Antibody mutations against a Prevent-host-death family protein

A lysine projects from a helix of the target, a Prevent-host-death family protein from Desulfovibrionaceae, and meets two acids, a tryptophan and a leucine of the starting antibody Fv. Every structure and binding outcome here comes from computation, and none from experiment.

Target sequence: MVFKESVILAIKLARKQQRELVVGRQEGRWEIMPLDDSRSDQLSPSLIVTGDGIKYPEDEDLFARLVAEGA

Starting antibody: VH: QVQLVQSGAEVKKPGASVKVSCKASGYTFTDYDIHWVRQAPGQGLEWMGWILIDDGTTNYAQKVQGRVTMTADTSTSTAYMDLRSLRSDDTAVYYCAREDDDGILDVWGQGTTVTVSS VL: DIVMTQTPLSLSVTPGQPASISCKSSQSVVFSKGVVLLYWYLQKPGQPPQLLIYEGSKRASGVPDRFSGSGSGTDFTLKISRVEAEDVGIYYCMQYRRLPITFGQGTKVEIK

In silico complex, binder last:
């Protein structure tokens, strides 16, 4: 799963489960997990999504860069 | 009352294209996403991809990437799947399915048989 | 891709007897504690698939309680406590934990 796919899936899942999710890189993969998962601190780079999209405006630049890089 | 009605069966030659329609009724079309799933004769289900109806975002299975385009017309509540450069192993029944709030493909079209033969 | 493996691929059941279908995923389909992105569908002859079980164990609306789903991690089971004639068809497990969405090969259930 590429970065953009992971973010889109994460937003869908966040909406369905009515919770905040993190999307982040670990061991060569993009992972999706709840924000309160103990492993979420180990993801880098990462961003937080809600059912409405990327939670923090400052992460929009990170999203755009990673999409442009084909991550 | 909620239903998806698909276009009729198609017979195509290798190299041609097919466009299958999926008309939604009985619900707010833009509130739900549409998946396409196919089934070759005597075989299992294969996910082809989805379209997020509200903004047109798509994701395609790698096997069909580059040959498939999924679109939606919100004015007619109709989703479309266009498969190009057809091969004999594209012979299948093609289903559209609606995804509900729980990630369930809860409503399926009746299926469209596409036969690719020389 | 997450590979979904069903066993058996076919089973023939005397009416009123139980049936059990295994689905194993090549990777965990657990999203979080209490949330499993694993689904069971039944495709009756000549019909599109219909949902039986979502999130590993939750019955869809209108599905009889003779159907139950269980399992965790990578190992899941669908059980039919007493098979009826209307249960004939092909059963598929599906995962939605990662894209692409993938299905098991299917298990054909027939009546003896």
């Amino acid at each position: 799963m590429v970065f953009k796919e992971s973010v889109i899936l994460a937003i869908k899942l966040a909406r369905k489960q009515q919770r905040e999710l993190v999307v982040g890189r670990q061991e060569g993969r993009w992972e999706i997990m709840p924000l309160d998962d103990s492993r979420s601190d180990q993801l880098s780079p990462s961003l937080i999504v809600t059912g409405d999209g990327i939670k923090y405006p400052e992460d929009e630049d990170l999203f755009a860069r990673l999409v442009a890089e084909g991550a | 009352q909620v239903q998806l009605v698909q276009s009729g069966a198609e017979v195509k030659k290798p190299g041609a294209s097919v466009k299958v329609s999926c008309k939604a009724s009985g619900y707010t079309f833009t509130d739900y996403d549409i998946h396409w799933v196919r089934q070759a004769p005597g075989q299992g289900l294969e996910w082809m991809g989805w379209i997020l109806i509200d903004d047109g975002t798509t994701n395609y299975a790698q096997k069909v990437q580059g040959r498939v385009t999924m679109t939606a017309d919100t004015s007619t509540s109709t989703a479309y799947m266009d498969l190009r450069s057809l091969r004999s192993d594209d012979t299948a029944v093609y289903y559209c399915a609606r995804e509900d709030d729980d990630g369930i493909l809860d409503v399926w079209g009746q299926g469209t048989t596409v036969t690719v033969s020389s | 891709d997450i590979v979904m493996t069903q066993t058996p691929l076919s089973l023939s059941v005397t009416p009123g007897q139980p049936a059990s279908i295994s689905c194993k995923s090549s990777q965990s389909v657990v999203f979080s504690k209490g949330v499993v992105l694993l689904y069971w569908y039944l495709q009756k002859p000549g019909q599109p698939p219909q949902l039986l079980i979502y999130e590993g164990s939750k019955r869809a609306s209108g599905v009889p309680d003779r159907f139950s789903g269980s399992g965790s991690g990578t190992d899941f089971t669908l059980k039919i406590s007493r098979v009826e004639a209307e249960d004939v068809g092909i059963y598929y497990c599906m995962q939605y934990r990662r894209l692409p969405i993938t299905f098991g090969q299917g298990t054909k259930v027939e009546i003896k």

Antibody residues carry H: or L: for the heavy or light chain, and target residues, such as that lysine, K12, have no prefix. Numbering is sequential along each chain. The parent is the best design so far.

1. What happens when H:D33M, H:L52I and H:D100N alter all three heavy-chain CDR loops? Predicted binding is far weaker, and the parent stays. In the parent, H:D33 forms a salt bridge with K12, H:L52 rests against the same lysine, and H:D100 has a backbone hydrogen bond with K16. The mutant cannot be placed reliably on the target. Removing two acids near lysines is a plausible cause, but the mutations cannot be judged separately.

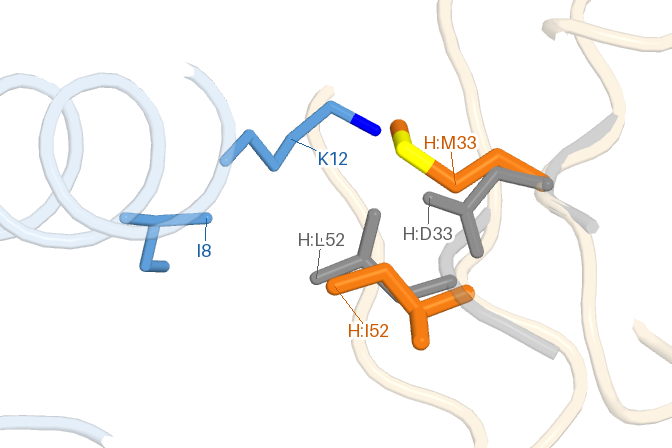
H:L52I and H:D33M laid onto the parent's pose near I8 and K12, with old side chains gray, new ones orange and target residues blue. Throughout, dashed lines are the polar contacts of just the one model drawn; a bond that most other predictions lack is treated as absent in the text.

2. How does L:R97I in CDR-L3 fare? It is expected to reduce affinity and is dropped. The arginine hydrogen-bonds to the backbone of I32, in a target strand. An isoleucine side chain cannot make such a bond, though the mutant's pose is too uncertain to show whether that is the reason.

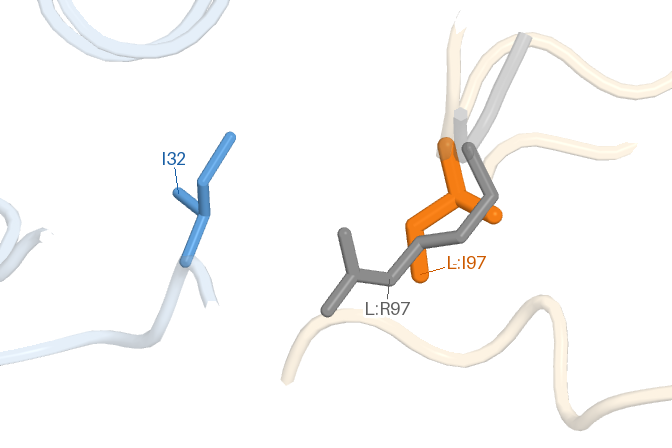
L:R97I beside target I32.

3. What follows from H:T57D in CDR-H2 with H:G103I and H:I104T in CDR-H3? The mutant is predicted to bind more tightly and becomes the parent. H:D57 trades the threonine's contact with I8 for a salt bridge to K4. Where glycine only grazes K16, H:I103 lies against K12, L13 and K16. Neither residue at H:104 makes a lasting contact.

Nearby, H:L52 gains I8, H:E99 packs against K12, and H:D102 takes over the K16 salt bridge from H:E99. The hydrogen bonds from H:D100 to K16 and from L:R97 to I32 disappear. The new charge pair and the added nonpolar cover may both help, but neither is tested alone.

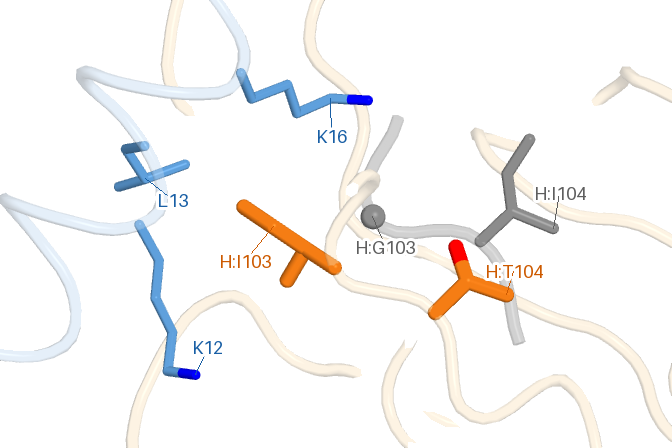
H:G103I and H:I104T with target K12, L13 and K16.

4. What do L:S32Q, L:V35W and L:L37I do together in CDR-L1? They are expected to reduce affinity sharply, so none is kept. In the parent, L:S32 hydrogen-bonds to Q17, L:V35 sits against K16 and Q17, and L:L37 brushes L13. Two larger side chains might crowd this end of the helix, but there is no dependable model of the mutant complex to confirm it.

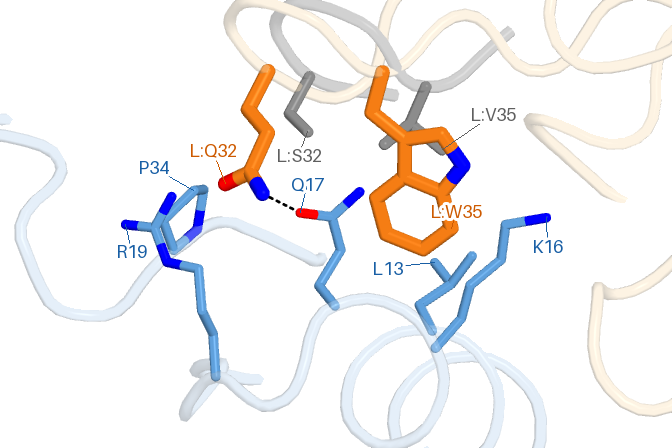
L:S32Q and L:V35W with target L13, K16, Q17, R19 and P34.

5. What is the effect of reversing a charge in CDR-L1 with L:K33D? It is expected to enhance affinity and is carried forward. The lysine has no steady partner, whereas the aspartate hydrogen-bonds to Q17 and forms a salt bridge with R19. An acid probably suits this spot because it complements a positive stretch of the target.

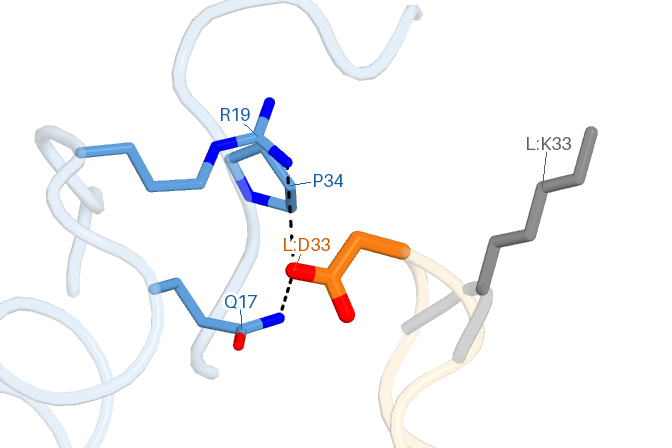
L:K33D near target Q17, R19 and P34.

6. How does L:Q27D, in the same loop, compare? Predicted binding is about the same, and the parent keeps its glutamine. A glancing contact with R29 becomes a salt bridge. That pair lies at the edge of the site, where its attraction may do little more than repay the cost of displacing water.

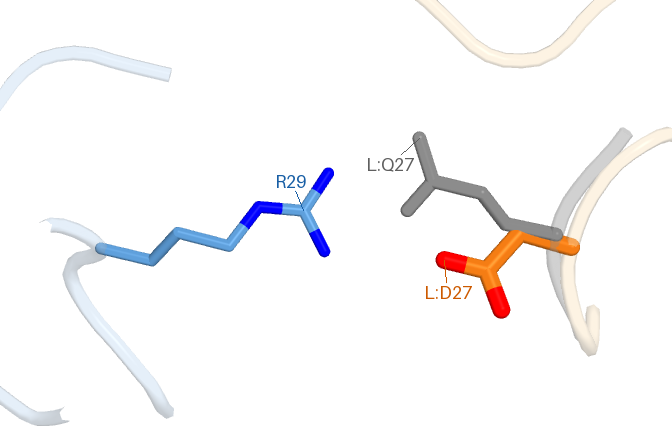
L:Q27D beside target R29.

7. What if L:R97Y puts an aromatic ring in CDR-L3? The mutant is expected to be a much weaker binder and is set aside. In this parent the arginine only skims L9 and I32, and the tyrosine mutant has no trustworthy pose. Such light contacts do not explain the loss. Since isoleucine also fares poorly here, the arginine may help to shape the loop.

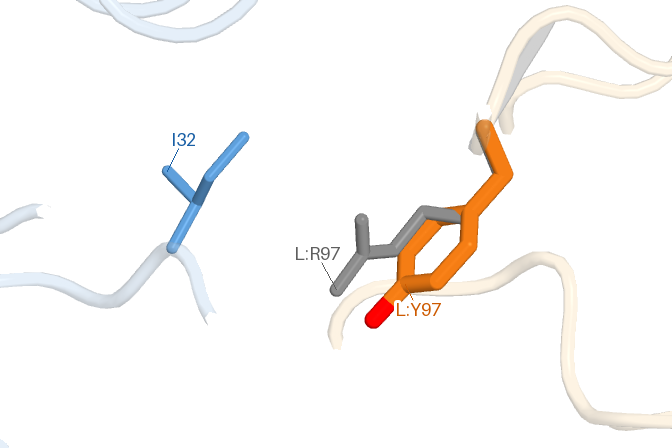
L:R97Y laid onto the parent's pose beside target I32.

8. What comes of exchanging one hydrophobic residue for another with L:F31L in CDR-L1? Predicted binding is much weaker, so phenylalanine stays. Its ring spans L13, L21, I32, M33 and P34, a nonpolar patch where helix meets strands. Leucine reaches only I32, and L:V35 also loses K16. New contacts from L:S32 to D37 and from L:D33 to P34 do not compensate, which suggests that the patch needs the breadth of the ring.

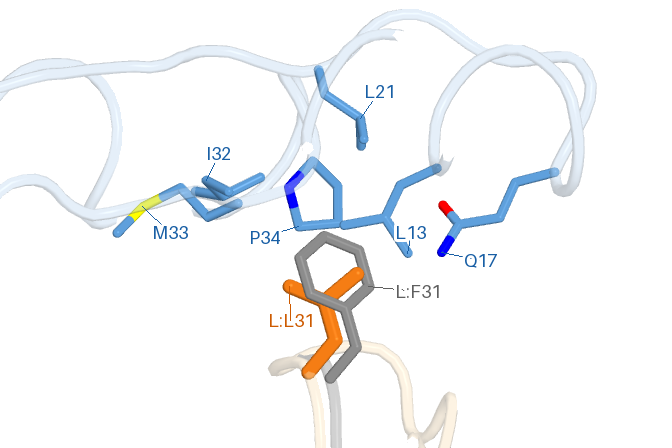
L:F31L among target L13, Q17, L21, I32, M33 and P34.

9. How does H:D33W in CDR-H1 turn out? It is predicted to be very harmful and is not kept. Tryptophan lies against I8 and K12, but the salt bridge to K12 is gone and H:L52 loses touch with I8. Added nonpolar surface seems a poor substitute for an acid beside the lysine's charged tip.

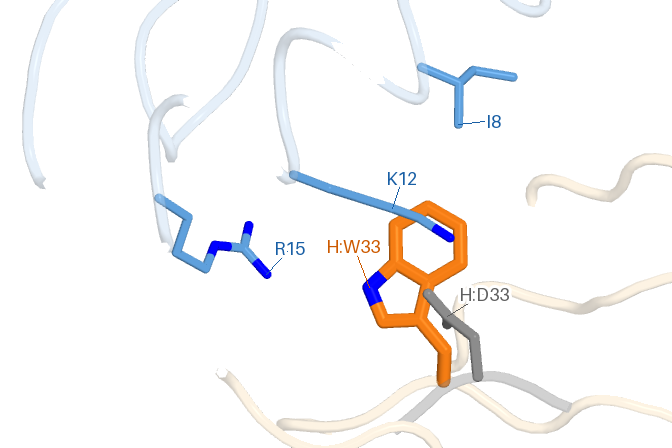
H:D33W with target I8, K12 and R15.

10. What does H:I103M do in CDR-H3? Predicted binding is stronger, and this mutant becomes the parent. Methionine touches the same K12, L13 and K16 as isoleucine, while L:L37 and L:E55 now pack against K16 as well. The flexible, unbranched side chain may let the lysine and its neighbors settle together more closely.

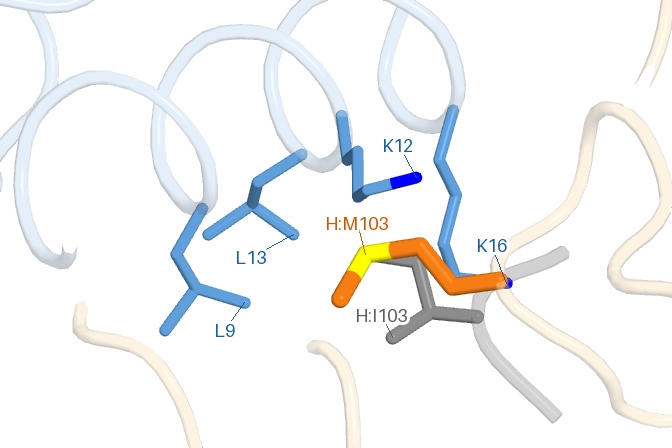
H:I103M with target L9, K12, L13 and K16.

11. What results from combining H:D102Q in CDR-H3, L:E55D in CDR-L2 and L:L99N in CDR-L3? The mutant is predicted to bind far more weakly, and the parent stands. H:Q102 keeps the backbone hydrogen bond and lies against K16, but loses the salt bridge. The shorter L:D55 keeps its salt bridge to K16 but loses its packing. L:L99 rests on M1 and E5, whereas asparagine only grazes them and L9. Any of these losses could contribute.

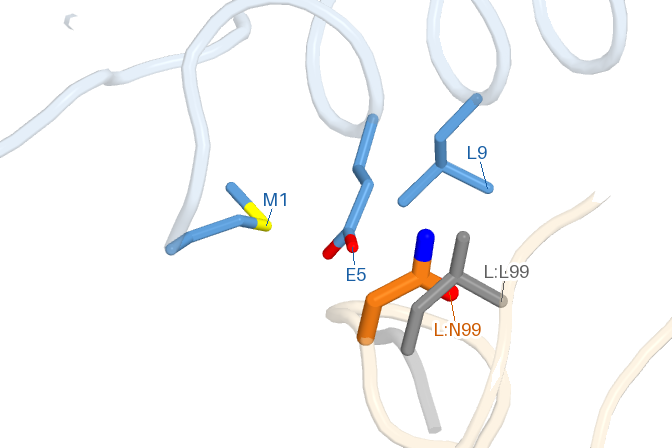
L:L99N near target M1, E5 and L9.

12. Where do H:D57A, L:F31T and L:D33N lead? Together they are expected to reduce affinity greatly and are discarded. They remove the charges that pair with K4 and R19, along with the ring covering the nonpolar patch. No reliable pose emerges. The earlier leucine result makes L:F31T a likely contributor, though its share is unknown.

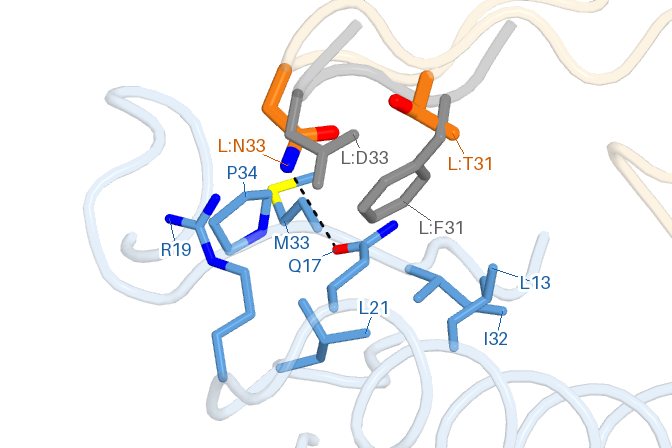
L:F31T and L:D33N with target L13, Q17, R19, L21, I32, M33 and P34.

13. What about L:F31W and L:V35Y in CDR-L1 with L:Y96Q in CDR-L3? Predicted binding is far weaker, leaving the parent in place. There, L:F31 covers the nonpolar patch, L:V35 touches Q17 and L:Y96 rests on L9. The larger side chains may not fit, or the tyrosine at L9 may be missed. The mutant's placement is too uncertain to distinguish these possibilities.

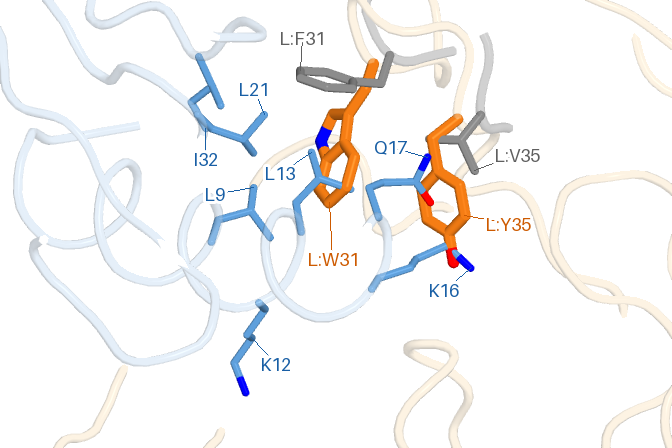
L:F31W and L:V35Y laid onto the parent's pose, with target residues including L13, K16, Q17, L21 and I32.

14. How does the antibody respond to H:W50M in CDR-H2 with L:E55F and L:Y96I? It is expected to be a far weaker binder, and all three are dropped. The parent holds I8 and K12 with H:W50, K16 with L:E55, and L9 with L:Y96. The mutant sits differently: H:M50 meets K16, L:I96 has a backbone hydrogen bond with R15, and L:F55 has no steady partner. Losing two rings and an acid together probably undermines the original orientation.

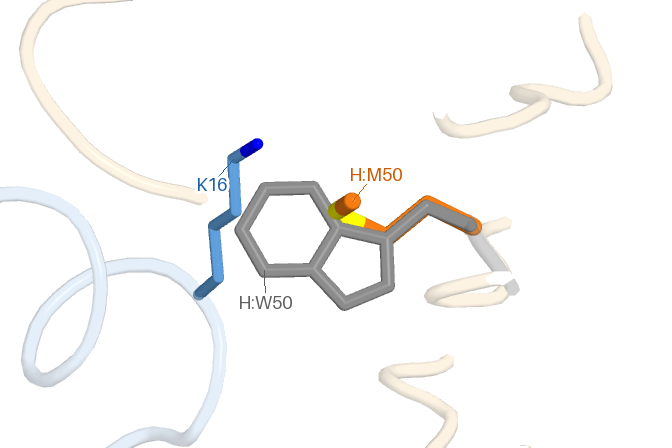
H:W50M near target K16, with the parent laid onto the mutant's pose.

15. What is the outcome of L:R98W in CDR-L3? It is predicted to be strongly harmful, so arginine remains. Both side chains lie against M1. Elsewhere, L:Y96 gains a hydrogen bond to K12 and L:L99 gains L9, while L:L37 loses K16. These shifts do not readily explain so large a drop.

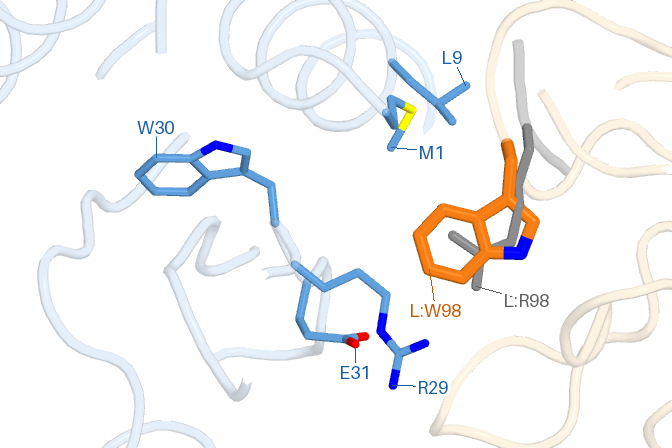
L:R98W with target M1, L9, R29, W30 and E31.

16. What happens with H:L52F in CDR-H2, L:V35D in CDR-L1 and L:A60F in CDR-L2? The mutant is predicted to bind more weakly and is not adopted. H:F52 touches K12 as well as I8, and L:D35 replaces packing on Q17 with a hydrogen bond to it and a salt bridge to K16. Position L:60 has no lasting contact either way. However, H:N59 stops packing against E5 and H:D102 loses its K16 salt bridge, so the new acid may simply compete for a lysine that already has partners.

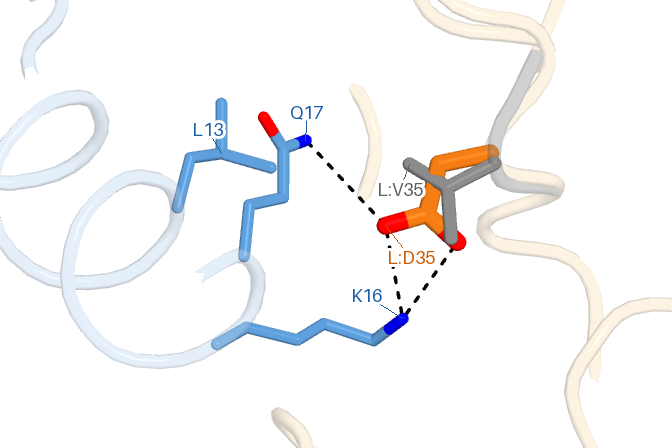
L:V35D with target L13, K16 and Q17.

17. How does L:V35L fare alone? It is predicted to be harmless but no improvement, and valine stays. Leucine reaches K16 in addition to Q17, while L:L37 loses K16. One contact appears to replace another.

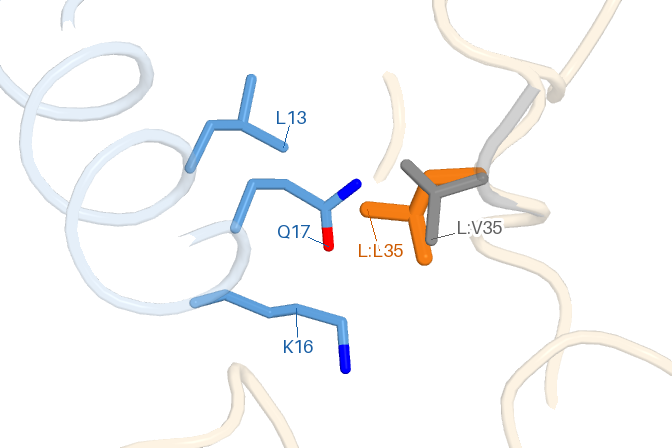
L:V35L with target L13, K16 and Q17.

The best design overall is mutant 10, which carries H:T57D, H:G103M, H:I104T and L:K33D relative to the start. It is predicted to bind far more tightly than the starting antibody, and its interface is modelled with confidence.

Its sequence: VH: QVQLVQSGAEVKKPGASVKVSCKASGYTFTDYDIHWVRQAPGQGLEWMGWILIDDGDTNYAQKVQGRVTMTADTSTSTAYMDLRSLRSDDTAVYYCAREDDDMTLDVWGQGTTVTVSS VL: DIVMTQTPLSLSVTPGQPASISCKSSQSVVFSDGVVLLYWYLQKPGQPPQLLIYEGSKRASGVPDRFSGSGSGTDFTLKISRVEAEDVGIYYCMQYRRLPITFGQGTKVEIK

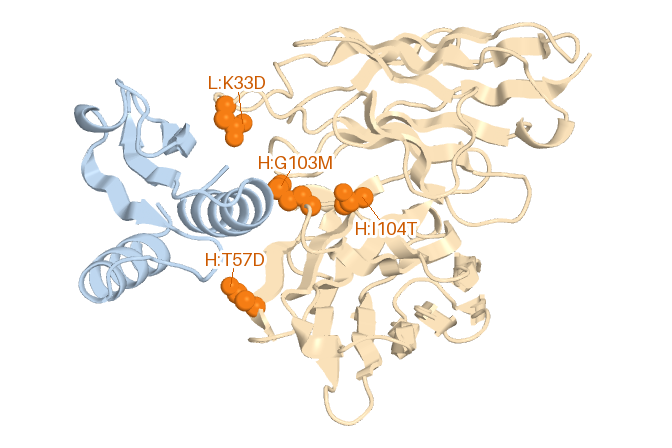
The whole final complex, with the target pale blue, the antibody pale orange and side chains that differ from the start as orange spheres.

The predictions favor acids facing this target's basic residues: H:D33 and H:E99 at K12, H:D102 and L:E55 at K16, H:D57 at K4, and L:D33 at R19. Single mutations support H:D33 and L:D33, while the case for the others rests on contacts and combined changes. The predictions also favor fitted nonpolar side chains, above all phenylalanine at L:31 on the patch between helix and strands, and methionine at H:103 across K12, L13 and K16. H:W50, L:Y96 and L:L99 extend that packing toward the target's N-terminus.

They argue against shrinking L:F31, trading H:D33 for bulk, or replacing L:R97 or L:R98 with hydrophobic residues, however modest those arginines' contacts look. Large rings at L:35 are suspect too, although they appear only in combination. An extra salt bridge at the rim, or a contact that displaces a neighbor's, is not in itself expected to enhance affinity.